# Designing a helical minibinder against a Bacteroidota thermonuclease

A tyrosine flanked by arginines stands out at this site on the target, a thermonuclease from Bacteroidota. A second target helix offers a phenylalanine and a tryptophan. The binder has 76 residues and faces the site with two helices.

Target sequence: MKKIIVSILFLTAFTAAFSQEEARVMKVKDGDTYVLKTTAKEHTIRLLNVDAPELNQHWGFNSWLNVKALILGKVVKFEVLKTDVYGRELAMVYVDGQRLDEILIANGWAWHYINFDTDARLEDLMRKASSERKGLWECGAEKVCPPWLFRKYNARNRYRFCKGCIATKK

Starting binder: SAEAVRILIEILKQMVEGLRELLQAIAEEAEEAEDEGDEEDAEEAQELMEAVEEVLEIITVLLKELQEIKEELEKQ

Structure prediction before any mutation:
Amino acid sequence: MKKIIVSILFLTAFTAAFSQEEARVMKVKDGDTYVLKTTAKEHTIRLLNVDAPELNQHWGFNSWLNVKALILGKVVKFEVLKTDVYGRELAMVYVDGQRLDEILIANGWAWHYINFDTDARLEDLMRKASSERKGLWECGAEKVCPPWLFRKYNARNRYRFCKGCIATKK
Amino acid sequence: SAEAVRILIEILKQMVEGLRELLQAIAEEAEEAEDEGDEEDAEEAQELMEAVEEVLEIITVLLKELQEIKEELEKQ
């Protein structure tokens, strides 16, 4: 079993290092999950380093709509770093030479999520987005919670801690 | 038609607003029950809030689907 696990990790890392590929964005399922089509096949990827609000969470619909407007139909570069047990590929994505994870975090479209190690640059981008009240931070940090807590809370705790704000139309 | 889909989207957005107001009211009743030590009423409120949240989730998925349909119709 250890040999199989090591072989799988080595193969995945080797493939990712040599298989940075171009693909067309065919679908944006939510803020951090996309269907990409290469010349060979379709890939369902999960964007590395972020966790976007759930669709029914504060700013979740907005996150999905903004990411879709940014990337749907575009040709992007991506690099798979890991495949999860459900066959989804955890990947870096680059749009016009820019890291997509940085774009999402800097605009307040997603939280920084630590997949491996803390990324000081992504943490700085998130702090700046929060201080500038961008996107999901629009009414301050007090009533927002990360999606991984939103998914675990019961309804009363979601109301207490993940309420967000009602954007007032002006 | 794209116009019919746009109207449905607006109706569903208004339903979301109303259900959020309902959640607020139920949450206030749950807090009163907790303050009075009425754990049975607080638990019933929790179950109702979860049911309302399930409806909100369904409506939000439908809004997403309708947005995509609207965009597809606008390409034609």
């Amino acid at each position: 079993m250890k040999k199989i696990i090591v072989s799988i990790l080595f193969l995945t890392a080797f493939t990712a290092a040599f298989s940075q590929e171009e693909a067309r964005v065919m679908k944006v399922k939510d803020g951090d999950t996309y269907v990409l089509k290469t010349t060979a096949k379709e890939h369902t990827i999960r964007l590395l380093n972020v966790d976007a609000p759930e669709l029914n969470q504060h700013w979740g619909f907005n996150s999905w709509l903004n990411v879709k407007a940014l990337i749907l139909g575009k040709v992007v570069k991506f690099e798979v770093l890991k495949t999860d047990v459900y066959g989804r590929e955890l990947a870096m994505v680059y749009v016009d030479g820019q890291r997509l994870d940085e774009i999402l975090i800097a605009n307040g479209w997603a939280w920084h999520y630590i997949n491996f190690d803390t990324d000081a640059r992504l943490e700085d981008l998130m702090r700046k987005a929060s201080s500038e009240r961008k996107g999901l931070w629009e009414c301050g940090a007090e009533k927002v919670c990360p999606p991984w807590l939103f998914r675990k809370y019961n309804a009363r705790n979601r109301y207490r801690f993940c309420k967000g704000c009602i954007a007032t139309k002006k | 038609s794209a116009e019919a889909v746009r109207i449905l989207i607006e109706i569903l957005k208004q339903m979301v607003e109303g259900l959020r107001e309902l959640l607020q009211a139920i949450a206030e009743e749950a807090e009163e029950a907790e303050d009075e030590g009425d754990e049975e009423d607080a638990e019933e409120a929790q179950e109702l809030m979860e049911a309302v949240e399930e409806v909100l989730e369904i409506i939000t998925v439908l809004l997403k689907e309708l947005q995509e349909i609207k965009e597809e119709l606008e390409k034609q």

All structures and changes in binding described here are computed predictions, not measurements. Each round makes several replacements together in the best design so far, so no single replacement can be assigned the outcome.

## The target's arginine-rich helix

Round 1 changes binder Ala27 to Pro, Glu34 to Arg and Glu57 to Ala. Relative to the starting design, the variant is predicted to bind worse and is dropped. It has no reliable pose, but proline may distort helix 1 where Ala27 meets target Tyr159, and arginine reverses a charge paired with target Arg156 and Arg160.

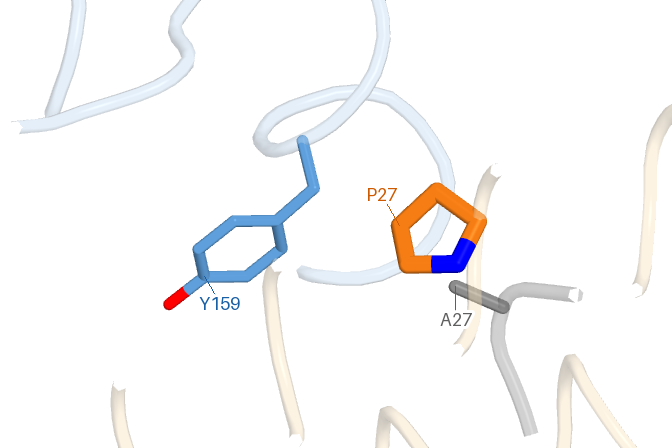
Binder Ala27 to Pro beside target Tyr159, with the old side chain gray, the new one orange and the target blue. These views use one predicted model apiece and draw its polar contacts as dashes; some don't hold up in repeat predictions, and the text doesn't count them.

Round 2 changes Ala27 to Met, Glu53 to Lys and Gln67 to Leu. In the prediction, this variant seems to bind far less strongly, so the starting design stays. Its placement is uncertain. On helix 2, lysine may repel target Arg158, the salt-bridge partner of Glu53, while methionine may crowd target Tyr159.

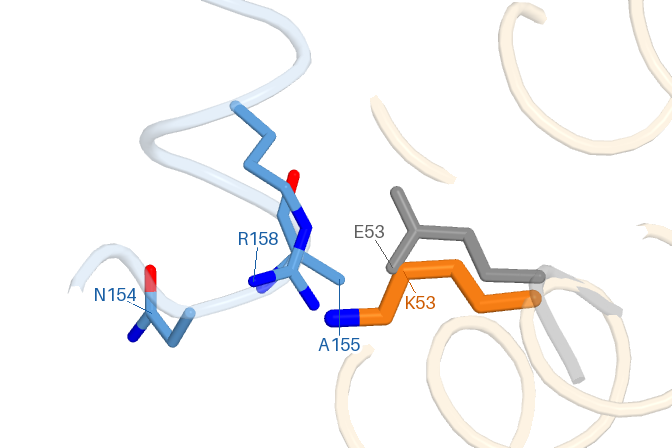
Glu53 to Lys, overlaid on the earlier pose, with target Asn154, Ala155 and Arg158.

## Around target Trp64

Round 3 changes Ala27 to Ser, Lys64 to Arg and Glu68 to Ser. Modeling suggests that these greatly loosen binding, and none is kept. Binder Lys64 and Glu68 both lie against target Trp64. Serine may be too short to cover that ring, though no dependable pose shows this.

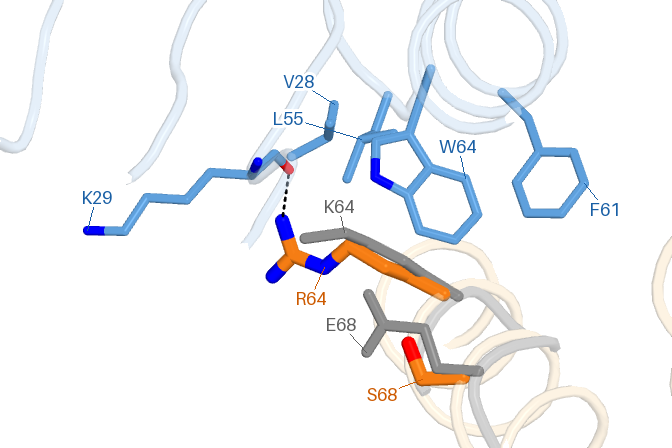
Lys64 to Arg and Glu68 to Ser, with target Lys29, Leu55, Phe61 and Trp64.

Following round 4's Gln46 to Glu, Glu68 to Ala and Glu71 to Arg, predicted binding is sharply reduced, and the set is discarded. The variant's position is unresolved. Plausibly, alanine gives up contact with target Trp64, and arginine repels target Lys68, which binder Glu71 attracts.

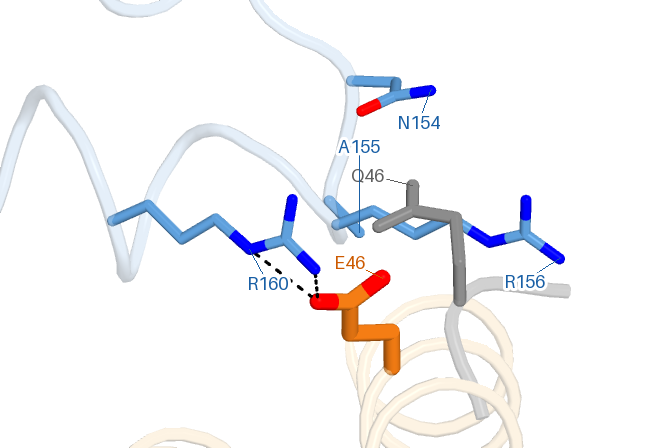
Gln46 to Glu, with target Asn154, Ala155, Arg156 and Arg160.

Round 5 changes Glu34 to Arg, Gln67 to Met and Glu68 to Gln. The expected effect is to weaken binding greatly, so these are dropped. No clear pose emerges. Arg34 may again repel the target's arginines, while the other replacements alter side chains that rest on target Trp64.

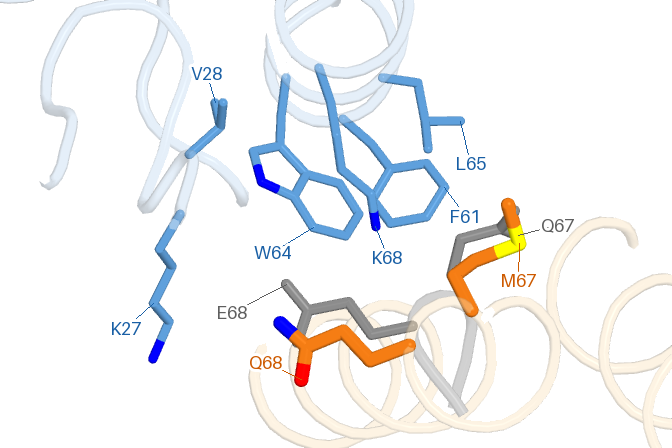
Gln67 to Met and Glu68 to Gln, with target Lys27, Phe61, Trp64 and Leu65.

Round 6 changes Met49 to Lys, Gln67 to Tyr and Glu71 to Gln. The variant is expected to bind far worse than the starting design, which stays. It cannot be placed with confidence, but lysine would bring positive charge beside target Arg156, and glutamine cannot keep the salt bridge to target Lys68.

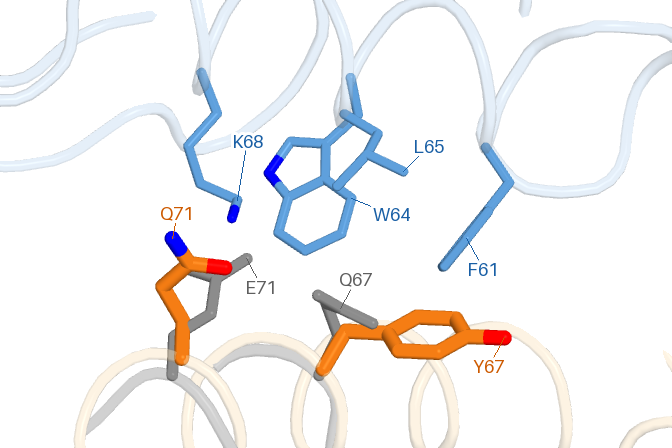
Gln67 to Tyr and Glu71 to Gln, overlaid on the earlier pose, with target Phe61, Trp64, Leu65 and Lys68.

## The target's aromatic rings and neighboring loops

Round 7 changes Lys13 to Arg and Gln24 to Val, both on helix 1. The modeled variant seems to bind far more strongly and becomes the best design so far. Arg13 lies against target Phe61, whereas lysine has no steady partner. Gln24 only grazes target Tyr159 and Lys163, but valine nestles against both and against target Ile166, suggesting that a compact nonpolar group suits this spot. Binder Glu28 and Glu39 gain salt bridges to target Lys163 and Arg156 respectively, while binder Glu53 leaves target Ala155.

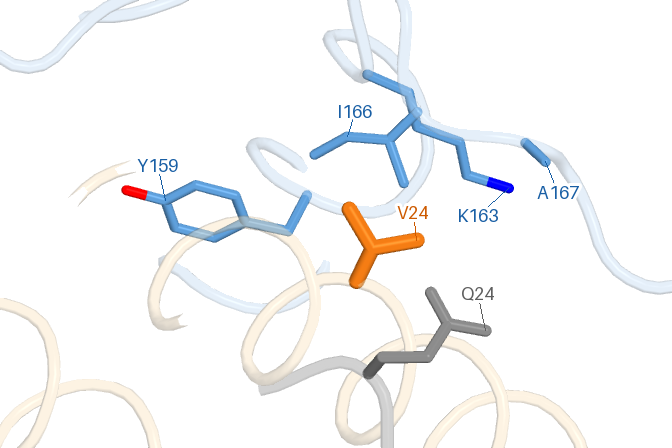
Gln24 to Val, with target Tyr159, Lys163, Ile166 and Ala167.

Round 8 changes Glu31 to Asp, Met49 to Leu and Lys64 to Val. The modeled complex suggests that these tighten binding, and all carry forward. Asp31 pairs with target Arg156 as well as Arg160. Leu49 keeps target Ala155 and Arg156 but loses Tyr159. Val64 gives up a hydrogen bond to the backbone of target Lys29 yet still covers target Leu55, Phe61 and Trp64, a greasy patch that may prefer valine.

Elsewhere, binder Thr60 reaches target Asn56, and binder Glu68 pairs with target Lys27. The gains apparently outweigh lost links from binder Glu34 to target Arg160, and from binder Glu39 and Gln46 to target Arg156.

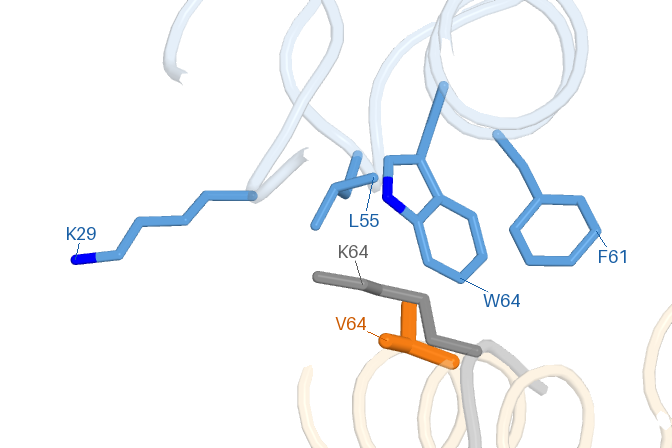
Lys64 to Val, with target Lys29, Leu55, Phe61 and Trp64.

Following round 9's Arg13 to Phe, Leu23 to Tyr and Leu49 to Phe, computed binding is greatly reduced, and the round 8 design stays. Binder Leu23 sits against target Tyr159, and binder Leu49 against target Ala155 and Arg156. Rings may be too bulky there, although no trustworthy pose confirms it.

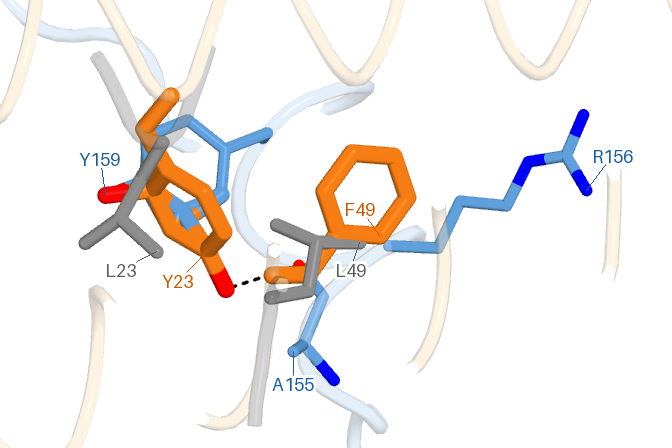
Leu49 to Phe and Leu23 to Tyr, with target Ala155, Arg156 and Tyr159.

Round 10 changes Arg20 to Gln, Glu28 to Asn and Glu57 to Arg. Their predicted effect is to weaken binding, so none is kept. Gln20 settles against target Ile166, but Asn28 loses the salt bridge to target Lys163, and Arg57 the hydrogen bond to target Asn56. Binder Glu68 also parts from target Lys27. These polar losses likely outweigh the added packing.

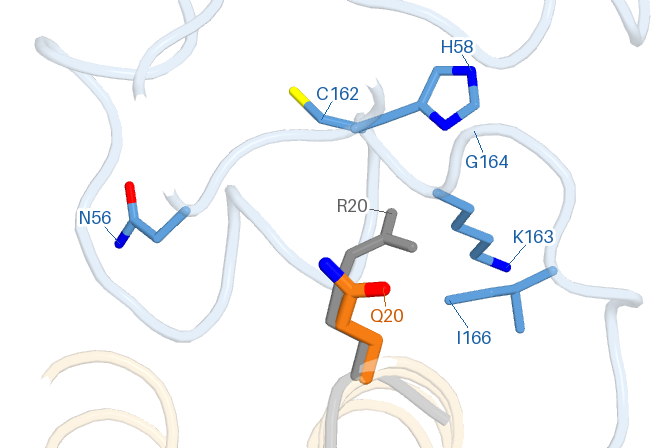
Arg20 to Gln, with target Asn56, His58, Lys163 and Ile166.

## The target's lysines and arginines

Round 11 changes Glu34 to Val, Glu68 to Phe and Glu71 to Leu. Relative to the best design so far, the variant is predicted to bind far worse and is dropped. Its pose is uncertain, but nonpolar groups cannot replace these glutamates' salt bridges to target Arg156, Lys27 and Lys68, which may explain the decline.

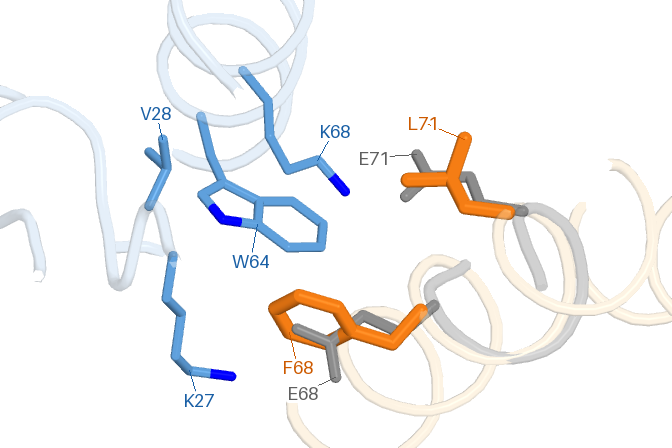
Glu68 to Phe and Glu71 to Leu, overlaid on the earlier pose, with target Lys27, Trp64 and Lys68.

Round 12 changes Leu49 to Asp, Glu53 to Phe and Leu63 to Met, all on helix 2. As modeled, the variant seems to bind far less strongly and is discarded. Phe53 touches target Phe150, Ala155, Arg158 and Tyr159, but forfeits the salt bridge to Arg158 and the hydrogen bond to Tyr159. Asp49 loses target Ala155, Met63 stays on target Phe61, and binder Glu68 loses target Lys27. Broader packing apparently does not compensate.

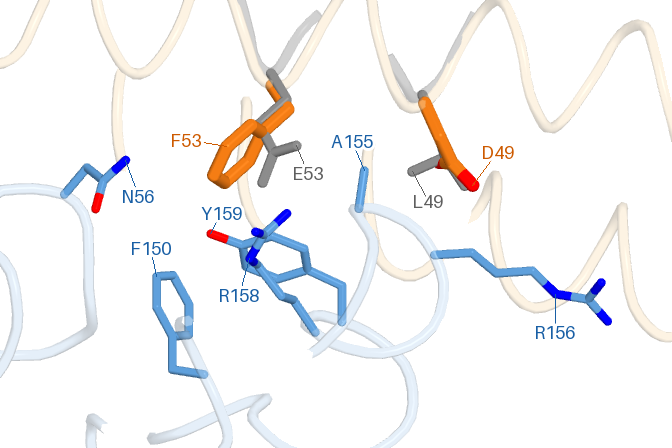
Glu53 to Phe and Leu49 to Asp, with target Phe150, Ala155, Arg156, Arg158 and Tyr159.

Round 13 changes Asp31 to Asn, Glu34 to Thr and Glu50 to Arg. Modeling suggests that these loosen binding considerably, and none carries forward. With no settled pose, the likely reason is charge: acids paired with target Arg156 and Arg160 disappear, and an arginine arrives near target Ala155.

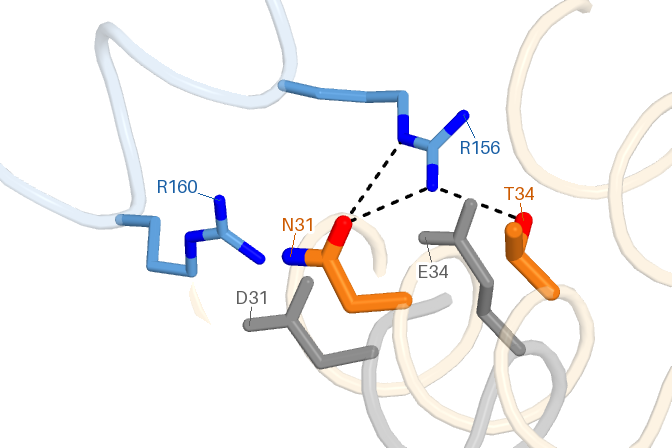
Asp31 to Asn and Glu34 to Thr, with target Arg156 and Arg160.

## From target Ala155 to the terminal loop

Following round 14's Leu23 to Phe, Glu28 to Asp and Glu53 to Gln, predicted binding is much reduced, and the set is dropped. The binder's placement is unclear. Aspartate may fall short of target Lys163, glutamine lacks the charge to pair with target Arg158, and phenylalanine may crowd target Tyr159.

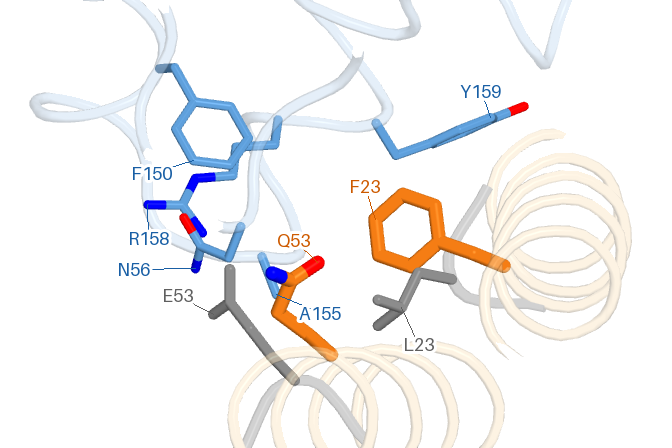
Glu53 to Gln and Leu23 to Phe, with target Ala155, Arg158 and Tyr159.

Round 15 changes Leu23 to Phe, Glu32 to Asp and Glu71 to Gln. The computed effect is to weaken binding greatly, so the round 8 design stays. Phe23 touches target Ala155 as well as Tyr159, but binder Glu53 loses its packing and hydrogen bond with that tyrosine, perhaps through crowding. Gln71 trades the salt bridge to target Lys68 for a hydrogen bond, Asp32 only brushes target Lys170, and binder Glu68 loses target Lys27.

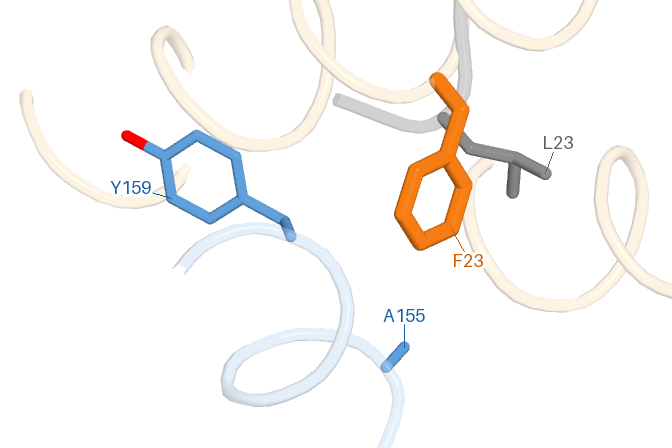
Leu23 to Phe, with target Ala155 and Tyr159.

Round 16 changes Ile9 to Val, Ala42 to Leu and Gln46 to Glu. Relative to the best design so far, the variant is predicted to bind better, and all three are kept. On helix 2, Glu46 turns a glancing contact with target Arg156 into packing and a salt bridge, a plausible contribution. It also appears in round 4's losing set, so context seems to matter. Leu42 skims the same arginine, Val9 has no steady target contact, and binder Val24 loses target Tyr159.

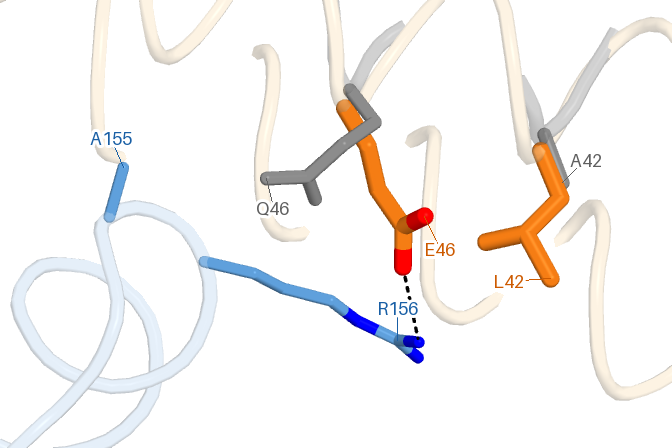
Gln46 to Glu and Ala42 to Leu, with target Ala155 and Arg156.

Round 17 changes Glu21 to Asn, Glu36 to Ala and Glu57 to Asn. The modeled variant seems to bind about as strongly as the best design so far and is not adopted. Asn21 keeps the contact with target Ile166, and position 36 stays off the interface. New hydrogen bonds join Asn57 to target Asn56 and binder Arg20 to the backbone of target Gln57. The contacts do not explain why these bring no gain.

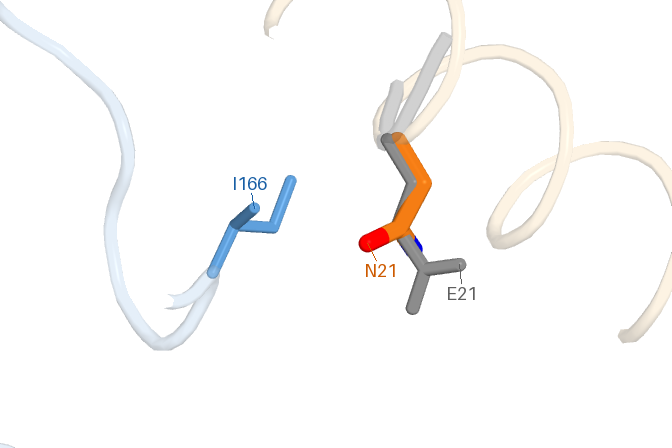
Glu21 to Asn, with target Ile166.

## The whole interface

The overall best is the round 16 design, predicted to bind far better than the start. It carries Val9, Arg13, Val24, Asp31, Leu42, Glu46, Leu49 and Val64.

Final binder: SAEAVRILVEILRQMVEGLRELLVAIAEEADEAEDEGDEEDLEEAEELLEAVEEVLEIITVLLVELQEIKEELEKQ

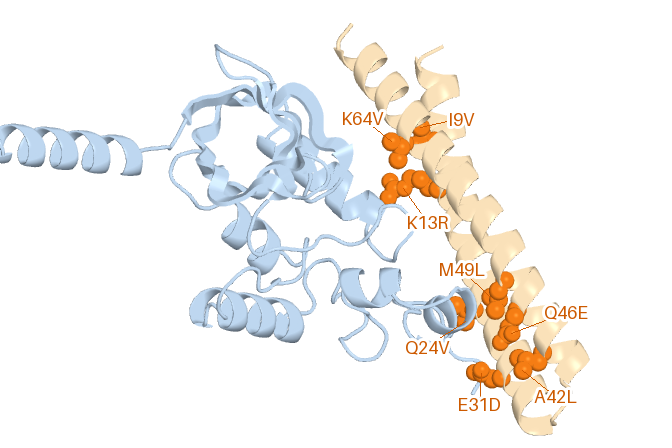
The final complex, with the target pale blue, the binder pale orange and side chains that differ from the start as orange spheres.

The predictions favor acids facing the target's positive charges. Binder Asp31, Glu34 and Glu46 surround target Arg156, with Asp31 also reaching target Arg160. Binder Glu53 engages target Arg158 and Tyr159, while binder Glu28, Glu32, Glu68 and Glu71 pair with target Lys163, Lys169, Lys27 and Lys68 respectively.

They also favor modest nonpolar side chains: binder Leu23 and Ala27 on target Tyr159, Val24 on target Ile166, Leu49 along target Arg156, and Leu63 and Val64 on the patch around target Phe61. Binder Arg13 and Gln67 cover that ring with longer polar side chains.

Although always tested alongside other replacements, the changes to avoid are aromatic rings at binder positions 23 and 49, charge at 49, replacing Ala27 or Gln67, and removing the acids at 31, 34, 53, 68 and 71.